# Fitting a helical minibinder to a DUF3299 domain-containing protein

A surface that mixes exposed aromatic rings, prolines, acidic side chains and free backbone groups poses a chemical problem: a partner must cover its nonpolar parts without leaving polar groups stripped of water and unpaired. The site considered here, on a DUF3299 domain-containing protein from Betaproteobacteria, spreads these features over loops, helices and strands.

The target sequence is: MRPALPSIAPISRRLLTGLALALLSLGALAQGSKAADYPEIQWEELVPRDWNPADSFRDLQHLAGLPDSDDRVQELYDRMRKVWDEAPTVPQLEGKAVKIPGFIVPLEGNANGLREFLLVPYFGACIHTPPPPANQIILVRSKTPLKGFETMSAVWVSGTLGRERKGSDMGVSGYSLQAARVVKYTGK

The starting design, a minibinder of 87 residues in three helices, is: MSKEERRERREELAEELAELHEEAEAVIEELEAMDPDEDPELREELLEELDDLYDQMFEVVNQLEGGPLYNMVMFRRIKRKVIRKFQ

The two are predicted to dock like this:
């Protein structure tokens, strides 16, 4: 003999339907953050569109022909360094998931690997050529030490971008990035 | 310009910079290894080559970033520091 199935009260169908939709919505919200998509961002997108640093130097252009020992050239240098180090960042980029390609300038590491480095837009920046503006330097932090990456290794860095101004011996970064992934750049 | 085209341009210029850097490092290594009193004509020639390599790096960086006045002033300082080591 099979036991009879208990009948469900009429109100339970509406409650079950509402609960299923609510559970699906809640589940989607809880899982949406795990689908980490790191859209590519360009180095040009890190520069505010209304920033015109050349305007800050226009009245000083004639000093560039003087020798470096001249005090007026020293003033020009100091003003340019300040403008570059104070380069503004884009407020809307705070907290964005991004990926960006660049070159490694090591800052912190040990035998286990790199934990902190600058990411720069071209080979030799901060090492062989002048530092870029602060809005073109990203301080990358990795919780997991990174092995097999050397000075000027070309990489993709994926993670959460932040607006953080920090000085180092290699230059001033205007952004930071908490790295989720760092991989060798292969042109793809 | 598309994102891929910007990356390709940066890659091309980065390769050119890497080559210029390797050439400059080779000249620096030669200058570090030589006895400056044995061949002053070669030493002068190497310093002129180093100066020219830095000028070429300056031109490449100007293609990567705006601010030719900034680049000129800063490259002149870098070049002076490097060359002064051998003078």
């Amino acid at each position: 003999m099979r036991p009879a199935l208990p009948s469900i009260a009429p109100i339970s169908r509406r409650l079950l339907t509402g609960l299923a939709l609510a559970l699906l919505s809640l589940g989607a919200l809880a899982q949406g953050s795990k689908a980490a998509d790191y859209p590519e961002i360009q180095w040009e997108e890190l520069v505010p569109r209304d920033w015109n640093p050349a305007d800050s130097f226009r009245d000083l252009q004639h000093l560039a022909g003087l020798p470096d020992s001249d005090d007026r050239v020293q003033e020009l240098y100091d003003r340019m360094r300040k403008v570059w180090d104070e380069a503004p960042t884009v407020p809307q980029l705070e907290g964005k998931a991004v990926k960006i390609p660049g070159f490694i300038v090591p800052l912190e590491g040990n035998a286990n690997g790199l934990r902190e480095f600058l990411l720069v837009p071209y080979f030799g920046a901060c090492i062989h050529t002048p530092p870029p503006p602060a809005n073109q330097i990203i301080l990358v932090r990795s919780k997991t030490p990174l092995k097999g990456f050397e000075t000027m290794s070309a990489v993709w860095v994926s993670g959460t971008l932040g607006r953080e101004r920090k000085g180092s011996d290699m230059g001033v970064s205007g952004y930071s990035l908490q790295a989720a992934r760092v991989v060798k750049y292969t042109g793809k | 310009m598309s994102k891929e085209e910007r990356r390709e341009r940066r890659e091309e210029l980065a390769e050119e910079l890497a080559e210029l850097h390797e050439e400059a490092e080779a000249v620096i290594e030669e200058l570090e290894a030589m006895d400056p009193d044995e061949d002053p004509e070669l030493r002068e020639e190497l310093l002129e080559e180093l100066d020219d390599l830095y000028d070429q790096m300056f031109e490449v960086v100007n293609q990567l970033e705006g601010g030719p006045l900034y680049n000129m002033v800063m490259f002149r300082r870098i070049k002076r520091k490097v060359i002064r080591k051998f003078q």

Each effect comes from comparing predicted interfaces, so structures and outcomes alike are computed rather than measured. Every variant is built on, and judged against, the best design so far, called the working design.

## A18K and E65I

Together, A18K and E65I give a large predicted improvement on the starting design. Binder Lys18 lies against target Phe123, as the alanine does. In the binder's loop, Glu65 meets only target Tyr122, whereas Ile65 also reaches Pro133 and Gln136. A hydrocarbon plausibly suits this ring-lined patch better than a carboxylate, although neither mutation is tested alone. Both enter the working design.

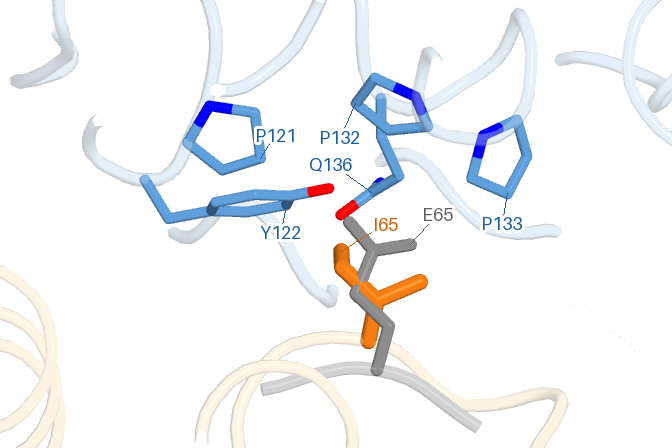
E65I beside target Tyr122, Pro133 and Gln136, with the old side chain gray, the new one orange and target residues blue. Here and below, any dashes link polar atoms that lie close in one sampled model; the discussion ignores those that don't recur across predictions.

## V73M, R76E and R80M

The variant combining V73M, R76E and R80M is dropped, with weaker predicted binding. Binder Met73 keeps the valine's neighbours, target Leu76, Tyr77 and Met80. Binder Glu76, however, loses the arginine's hydrogen bond to the target Ala64 backbone, and binder Met80 gives up a salt bridge to target Asp68. Removing positive charge and adding an acid near that aspartate is a likely cost.

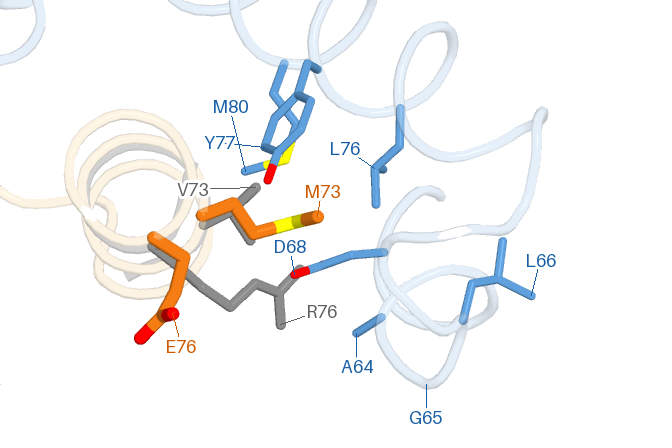
V73M and R76E with target Ala64, Asp68, Leu76, Tyr77 and Met80.

## F75L and R77F

Once F75L and R77F are introduced, the modelled interaction weakens sharply. Binder Phe75 rests on target Thr129 and Pro130, while the smaller leucine finds no lasting partner. Binder Phe77 stays against target Tyr77 but cannot reproduce the arginine's hydrogen bond to Gln74. Either loss could matter, and neither mutation is retained.

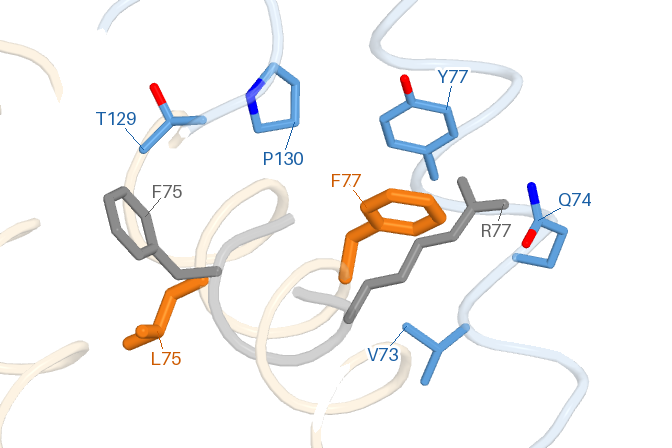
F75L and R77F with target Gln74, Tyr77, Thr129 and Pro130.

## M74F

The M74F variant is expected to bind much worse. Binder Met74 sits against target Tyr77 and Pro130, and phenylalanine keeps both while adding Thr129. Yet the binder shifts, and its Ile65 leaves target Pro133 and Gln136. The rigid ring seems to fit only by displacing other parts of the interface, so methionine stays.

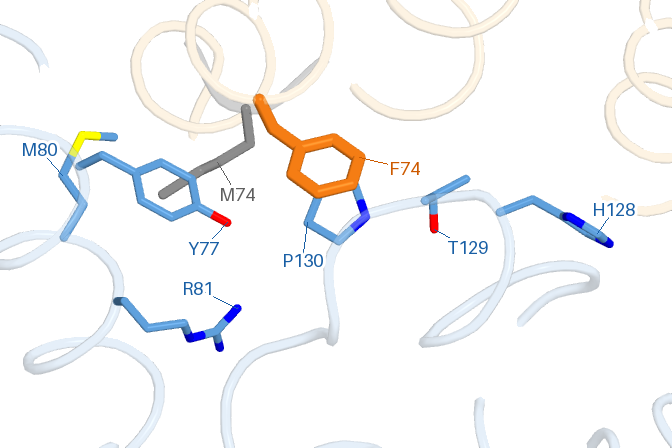
M74F among target Tyr77, Thr129 and Pro130.

## V73L

V73L is a predicted improvement on the working design and is carried forward. Binder Val73 contacts target Leu76, Tyr77 and Met80; leucine keeps Leu76 and exchanges the others for Ala64. Its extra carbon and more distant branch point may let it span this nonpolar, helical part of the target more comfortably.

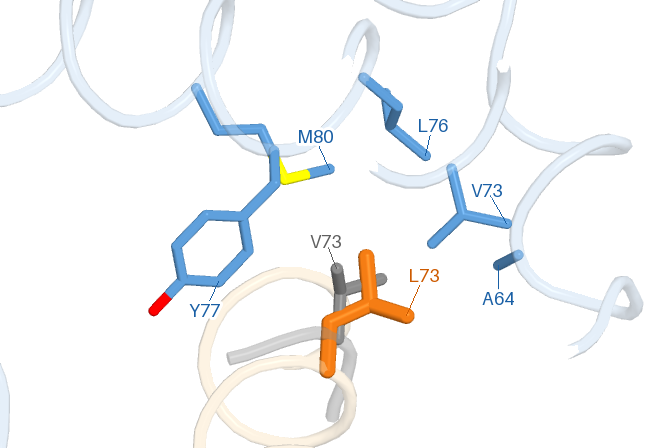
V73L with target Ala64, Leu76, Tyr77 and Met80.

## L17K and R77M

The L17K and R77M variant is set aside, as its computed binding is weaker. Binder Leu17 covers target Tyr122 and Phe123, whereas lysine trades the Phe123 packing for a hydrogen bond to that residue's backbone. Binder Met77 retains target Tyr77 but loses the bond to Gln74. The new polar contact apparently does not repay what the pair gives up.

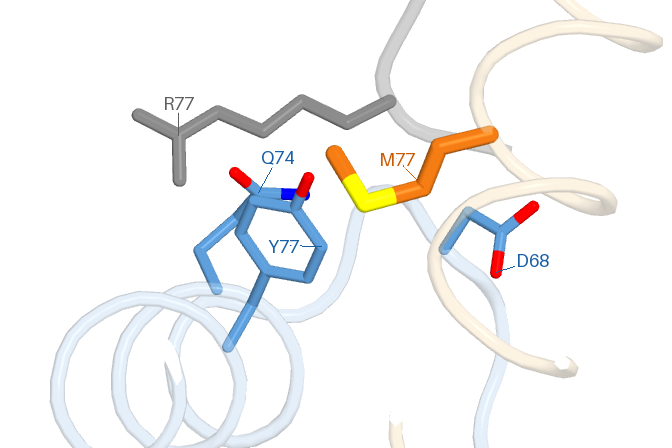
R77M near target Asp68, Gln74 and Tyr77.

## R10A, H21N and E25D

With R10A, H21N and E25D in place, the predicted interaction weakens greatly. Binder Arg10 lies along target Trp43, pairs with Glu44 and bonds to the Pro121 backbone; alanine does none of this. Binder Asn21 keeps the histidine's neighbours, target Phe123 and His128, and adds a backbone hydrogen bond, while position 25 remains peripheral. The arginine is the most visible loss, but this discarded variant cannot apportion the damage.

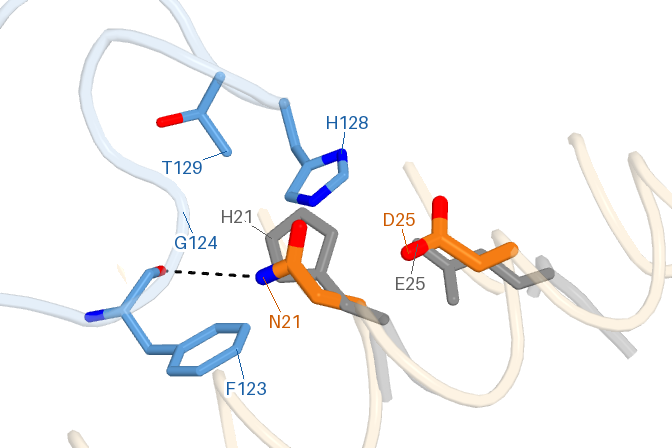
H21N and E25D beside target Phe123 and His128.

## L73V and M74I

The variant carrying L73V and M74I is predicted to bind far worse and is not kept. Valine at binder position 73 returns to target Tyr77 and Met80, abandoning Ala64 and Leu76. Binder Ile74 touches target Pro130 but, unlike methionine, misses Thr129. The reversion undoes an earlier gain, and isoleucine's shorter reach may add to the penalty.

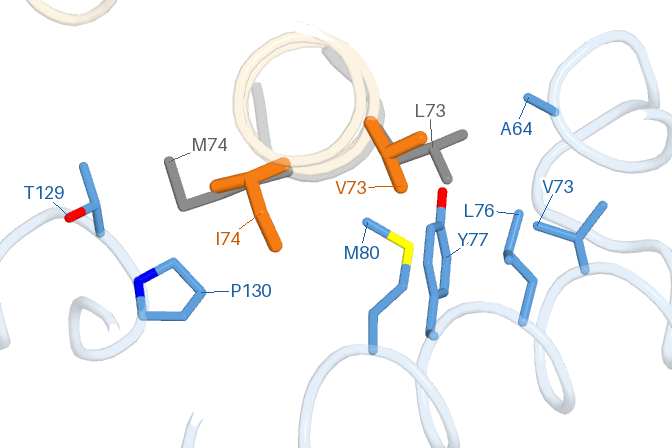
L73V and M74I with target Ala64, Leu76, Tyr77, Met80, Thr129 and Pro130.

## R6L and R80A

R6L with R80A brings essentially no predicted change, and the working design stands. Binder position 6 only grazes target Gln42, whether as arginine or leucine. Binder Ala80 loses most of the arginine's contact with target Asp68. Both arginines appear dispensable in this setting, unless opposing effects cancel.

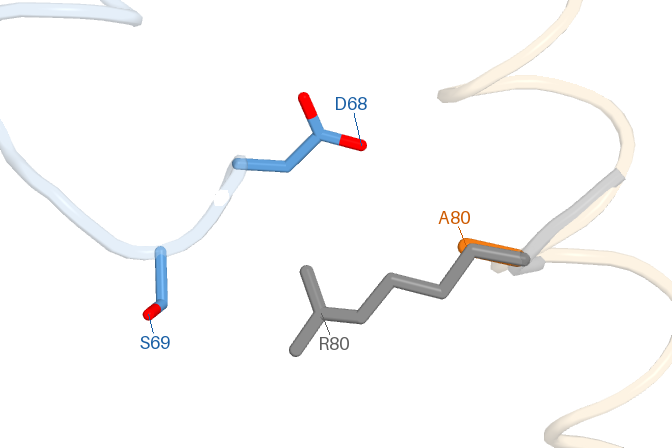
R80A near target Asp68 and Ser69.

## R6F, R10H and K18V

The R6F, R10H and K18V variant is rejected, with much weaker modelled binding. Binder Phe6 remains marginal, and Val18 meets target Phe123 as lysine does. Binder His10 preserves the bond to the target Pro121 backbone but loses Trp43 and the Glu44 salt bridge. Taken with the variant containing R10A, this suggests that arginine's length and charge matter, though neither variant isolates them.

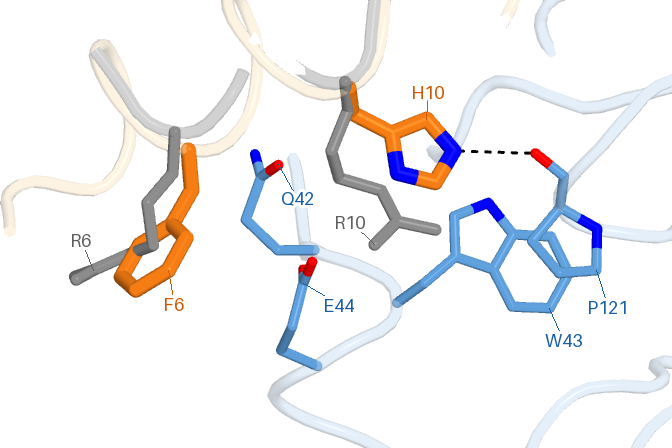
R10H and R6F with target Gln42, Trp43, Glu44 and Pro121, the old binder laid onto the new pose.

## L69Q and R76N

Once L69Q and R76N are made, the computed interaction becomes far weaker, and both are discarded. Binder Leu69 nestles against target Gln61 and Met80, whereas polar glutamine merely brushes Met80. Binder Asn76 loses the arginine's salt bridge to target Asp68 and its hydrogen bonds to the Ala64 and Leu66 backbone. The third helix thus gives up both nonpolar and polar attachments, and each may contribute.

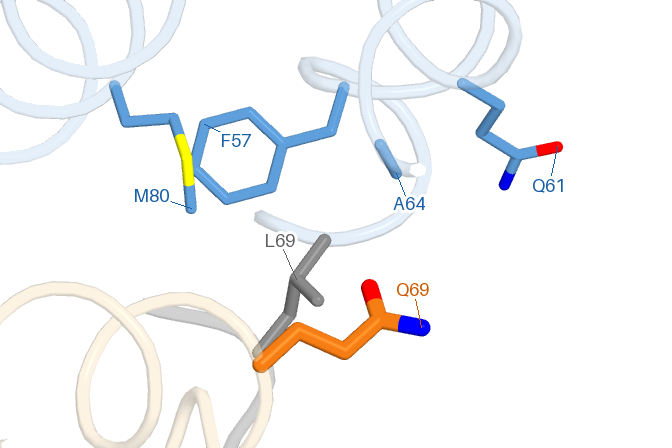
L69Q among target Phe57, Gln61, Ala64 and Met80.

## L17F and F75N

The L17F and F75N variant is expected to bind less well. Binder Phe17 keeps the leucine's contacts with target Tyr122 and Phe123 and extends to Thr129, while binder Asn75 loses the original ring's hold on that threonine. Added bulk at position 17 either fails to compensate or carries its own cost. The working design is unchanged.

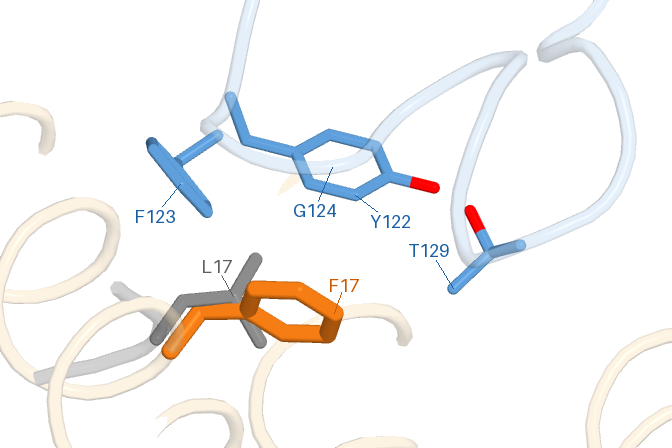
L17F against target Tyr122, Phe123 and Thr129.

## K18V, M74V and I78H

K18V, M74V and I78H together mark a large predicted regression from the working design. Binder Val18 still touches target Phe123. Binder Val74 keeps target Pro130 but swaps Thr129 for Tyr77, and binder His78 also leaves Thr129, only skimming His128. Thinner nonpolar cover over the threonine is a reasonable explanation, and none of these mutations is adopted.

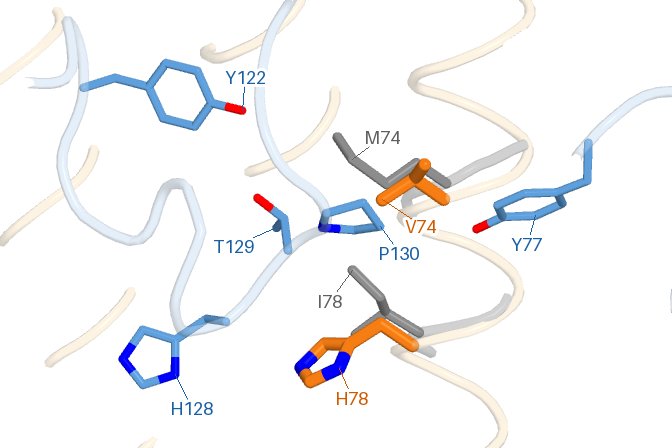
M74V and I78H with target Tyr77, His128, Thr129 and Pro130.

## H21N

The H21N variant is dropped, its predicted binding being far weaker. Binder His21 contacts target Phe123 and His128, but asparagine here keeps only His128, and binder Arg10 and Ile65 both lose target Pro121. The flat imidazole probably fits these rings better than a small amide does. This mutation could by itself account for much of the decline seen when it accompanies R10A and E25D.

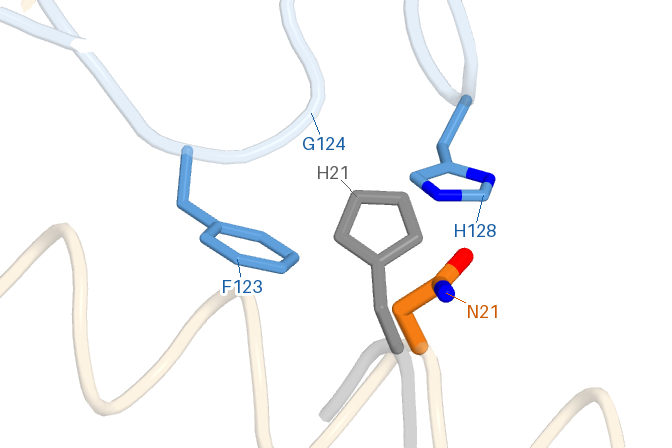
H21N beside target Phe123, Gly124 and His128.

## K3R

After K3R is introduced, the modelled interaction persists almost unaltered. Binder Lys3 touches target Gln42 and bonds to the Glu40 backbone; arginine keeps Gln42 and pairs with Glu45, but lacks the backbone bond. Either long cation seems adequate at this acidic edge, and lysine remains.

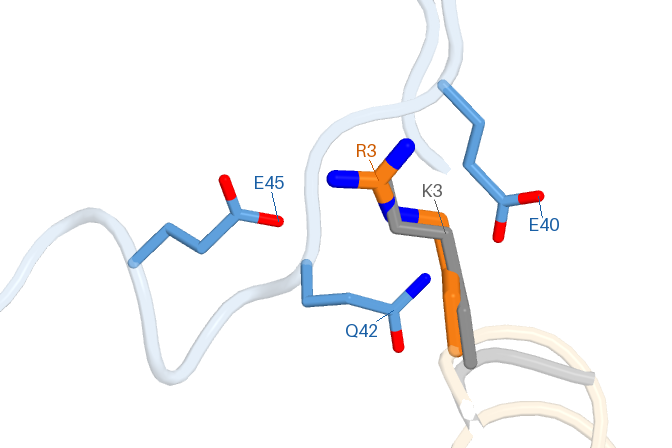
K3R with target Glu40, Gln42 and Glu45.

## E25D

The E25D variant is predicted to bind about equally well. Binder Glu25 scarcely reaches target His128, and the shorter aspartate makes no persistent contact. There is apparently little to lose here, and the working design keeps glutamate.

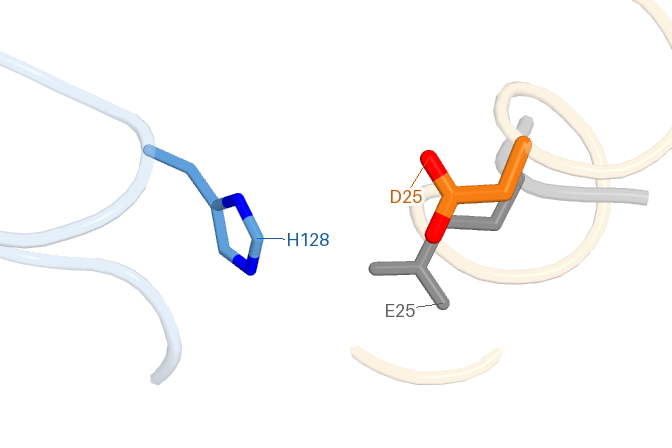
E25D near target His128.

## A14N, L64F and G67S

A14N, L64F and G67S yield a computed improvement and join the working design. Binder Ala14 touches only target Phe103; asparagine adds Tyr122 and hydrogen bonds to the backbone of Pro121 and Phe123. An amide both donates and accepts hydrogen bonds, which plausibly suits this loop. Binder Phe64 contacts target Tyr122 as leucine does, and binder Ser67 settles against target Trp84, which glycine hardly reaches. Binder Ile65 meanwhile moves from target Pro121 and Tyr122 to Glu44 and Val47. The gain belongs to the set as a whole.

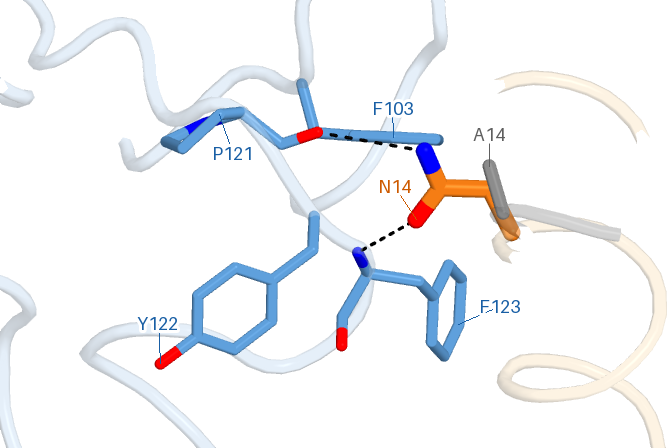
A14N with target Phe103, Pro121, Tyr122 and Phe123.

## F75R

The F75R variant is discarded, since it is predicted to bind worse. Binder Phe75 leans on target Thr129, whereas arginine finds no stable partner. Binder Phe58 gains contact with target Thr129 and Pro130, apparently without making up the difference. As with leucine and asparagine, losing the ring loses the contact, and here the mutation stands alone.

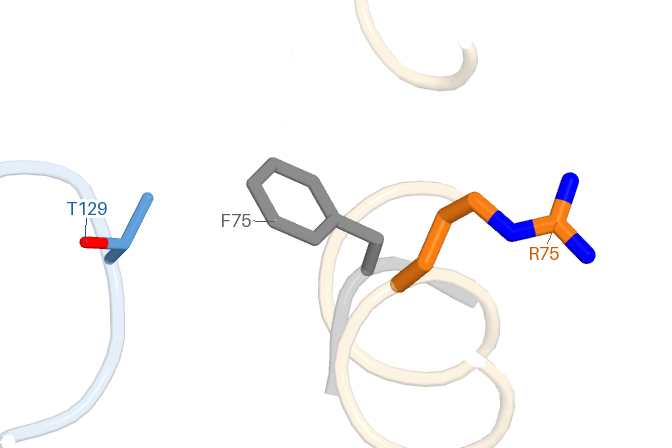
F75R beside target Thr129.

## What the predictions favor

The best design overall carries A14N, A18K, L64F, E65I, G67S and V73L. It is predicted to bind far better than the starting design, and its interface is modelled with confidence.

Its sequence is: MSKEERRERREELNEELKELHEEAEAVIEELEAMDPDEDPELREELLEELDDLYDQMFEVVNQFIGSPLYNMLMFRRIKRKVIRKFQ

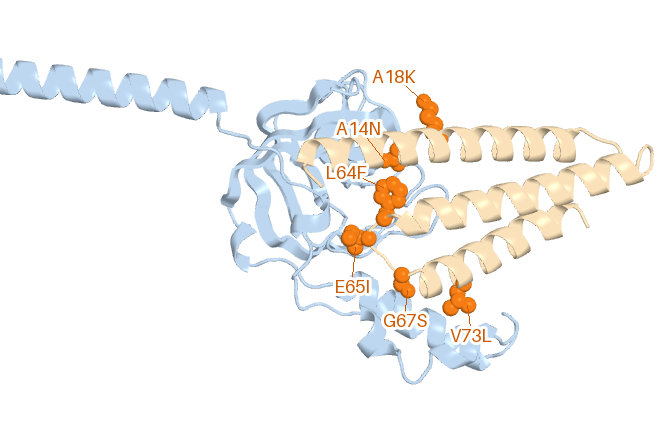
The whole final complex, with the target pale blue, the binder pale orange and side chains that differ from the start as orange spheres.

Along the binder's first helix, the predictions favor cations at positions 3, 7 and 10, facing target Glu40, Glu44 and Glu45, with lysine or arginine serving at position 3. Binder Leu17 and especially His21 cover the aromatic loop around target Phe123. Binder Asn14, which bonds to that loop's backbone, is favored jointly with Phe64 and Ser67, and nonpolar Ile65 jointly with Lys18.

On the third helix, single mutations support leucine at 73 against target Ala64 and Leu76, flexible methionine at 74 against Pro130, and phenylalanine at 75 against Thr129. Combined mutations suggest, less directly, keeping the binder's nonpolar Leu69 and Ile78, its Arg76 for target Asp68 and the nearby backbone, and its Arg77 for target Gln74.

The predictions disfavor asparagine at binder position 21, a phenyl ring at 74 and arginine at 75, as do, more tentatively, combinations that put a β-branched residue at 74 or remove arginine from 10, 76 or 77. Peripheral positions 6, 25 and 80 appear more forgiving, but the substitutions tried there bring no predicted gain.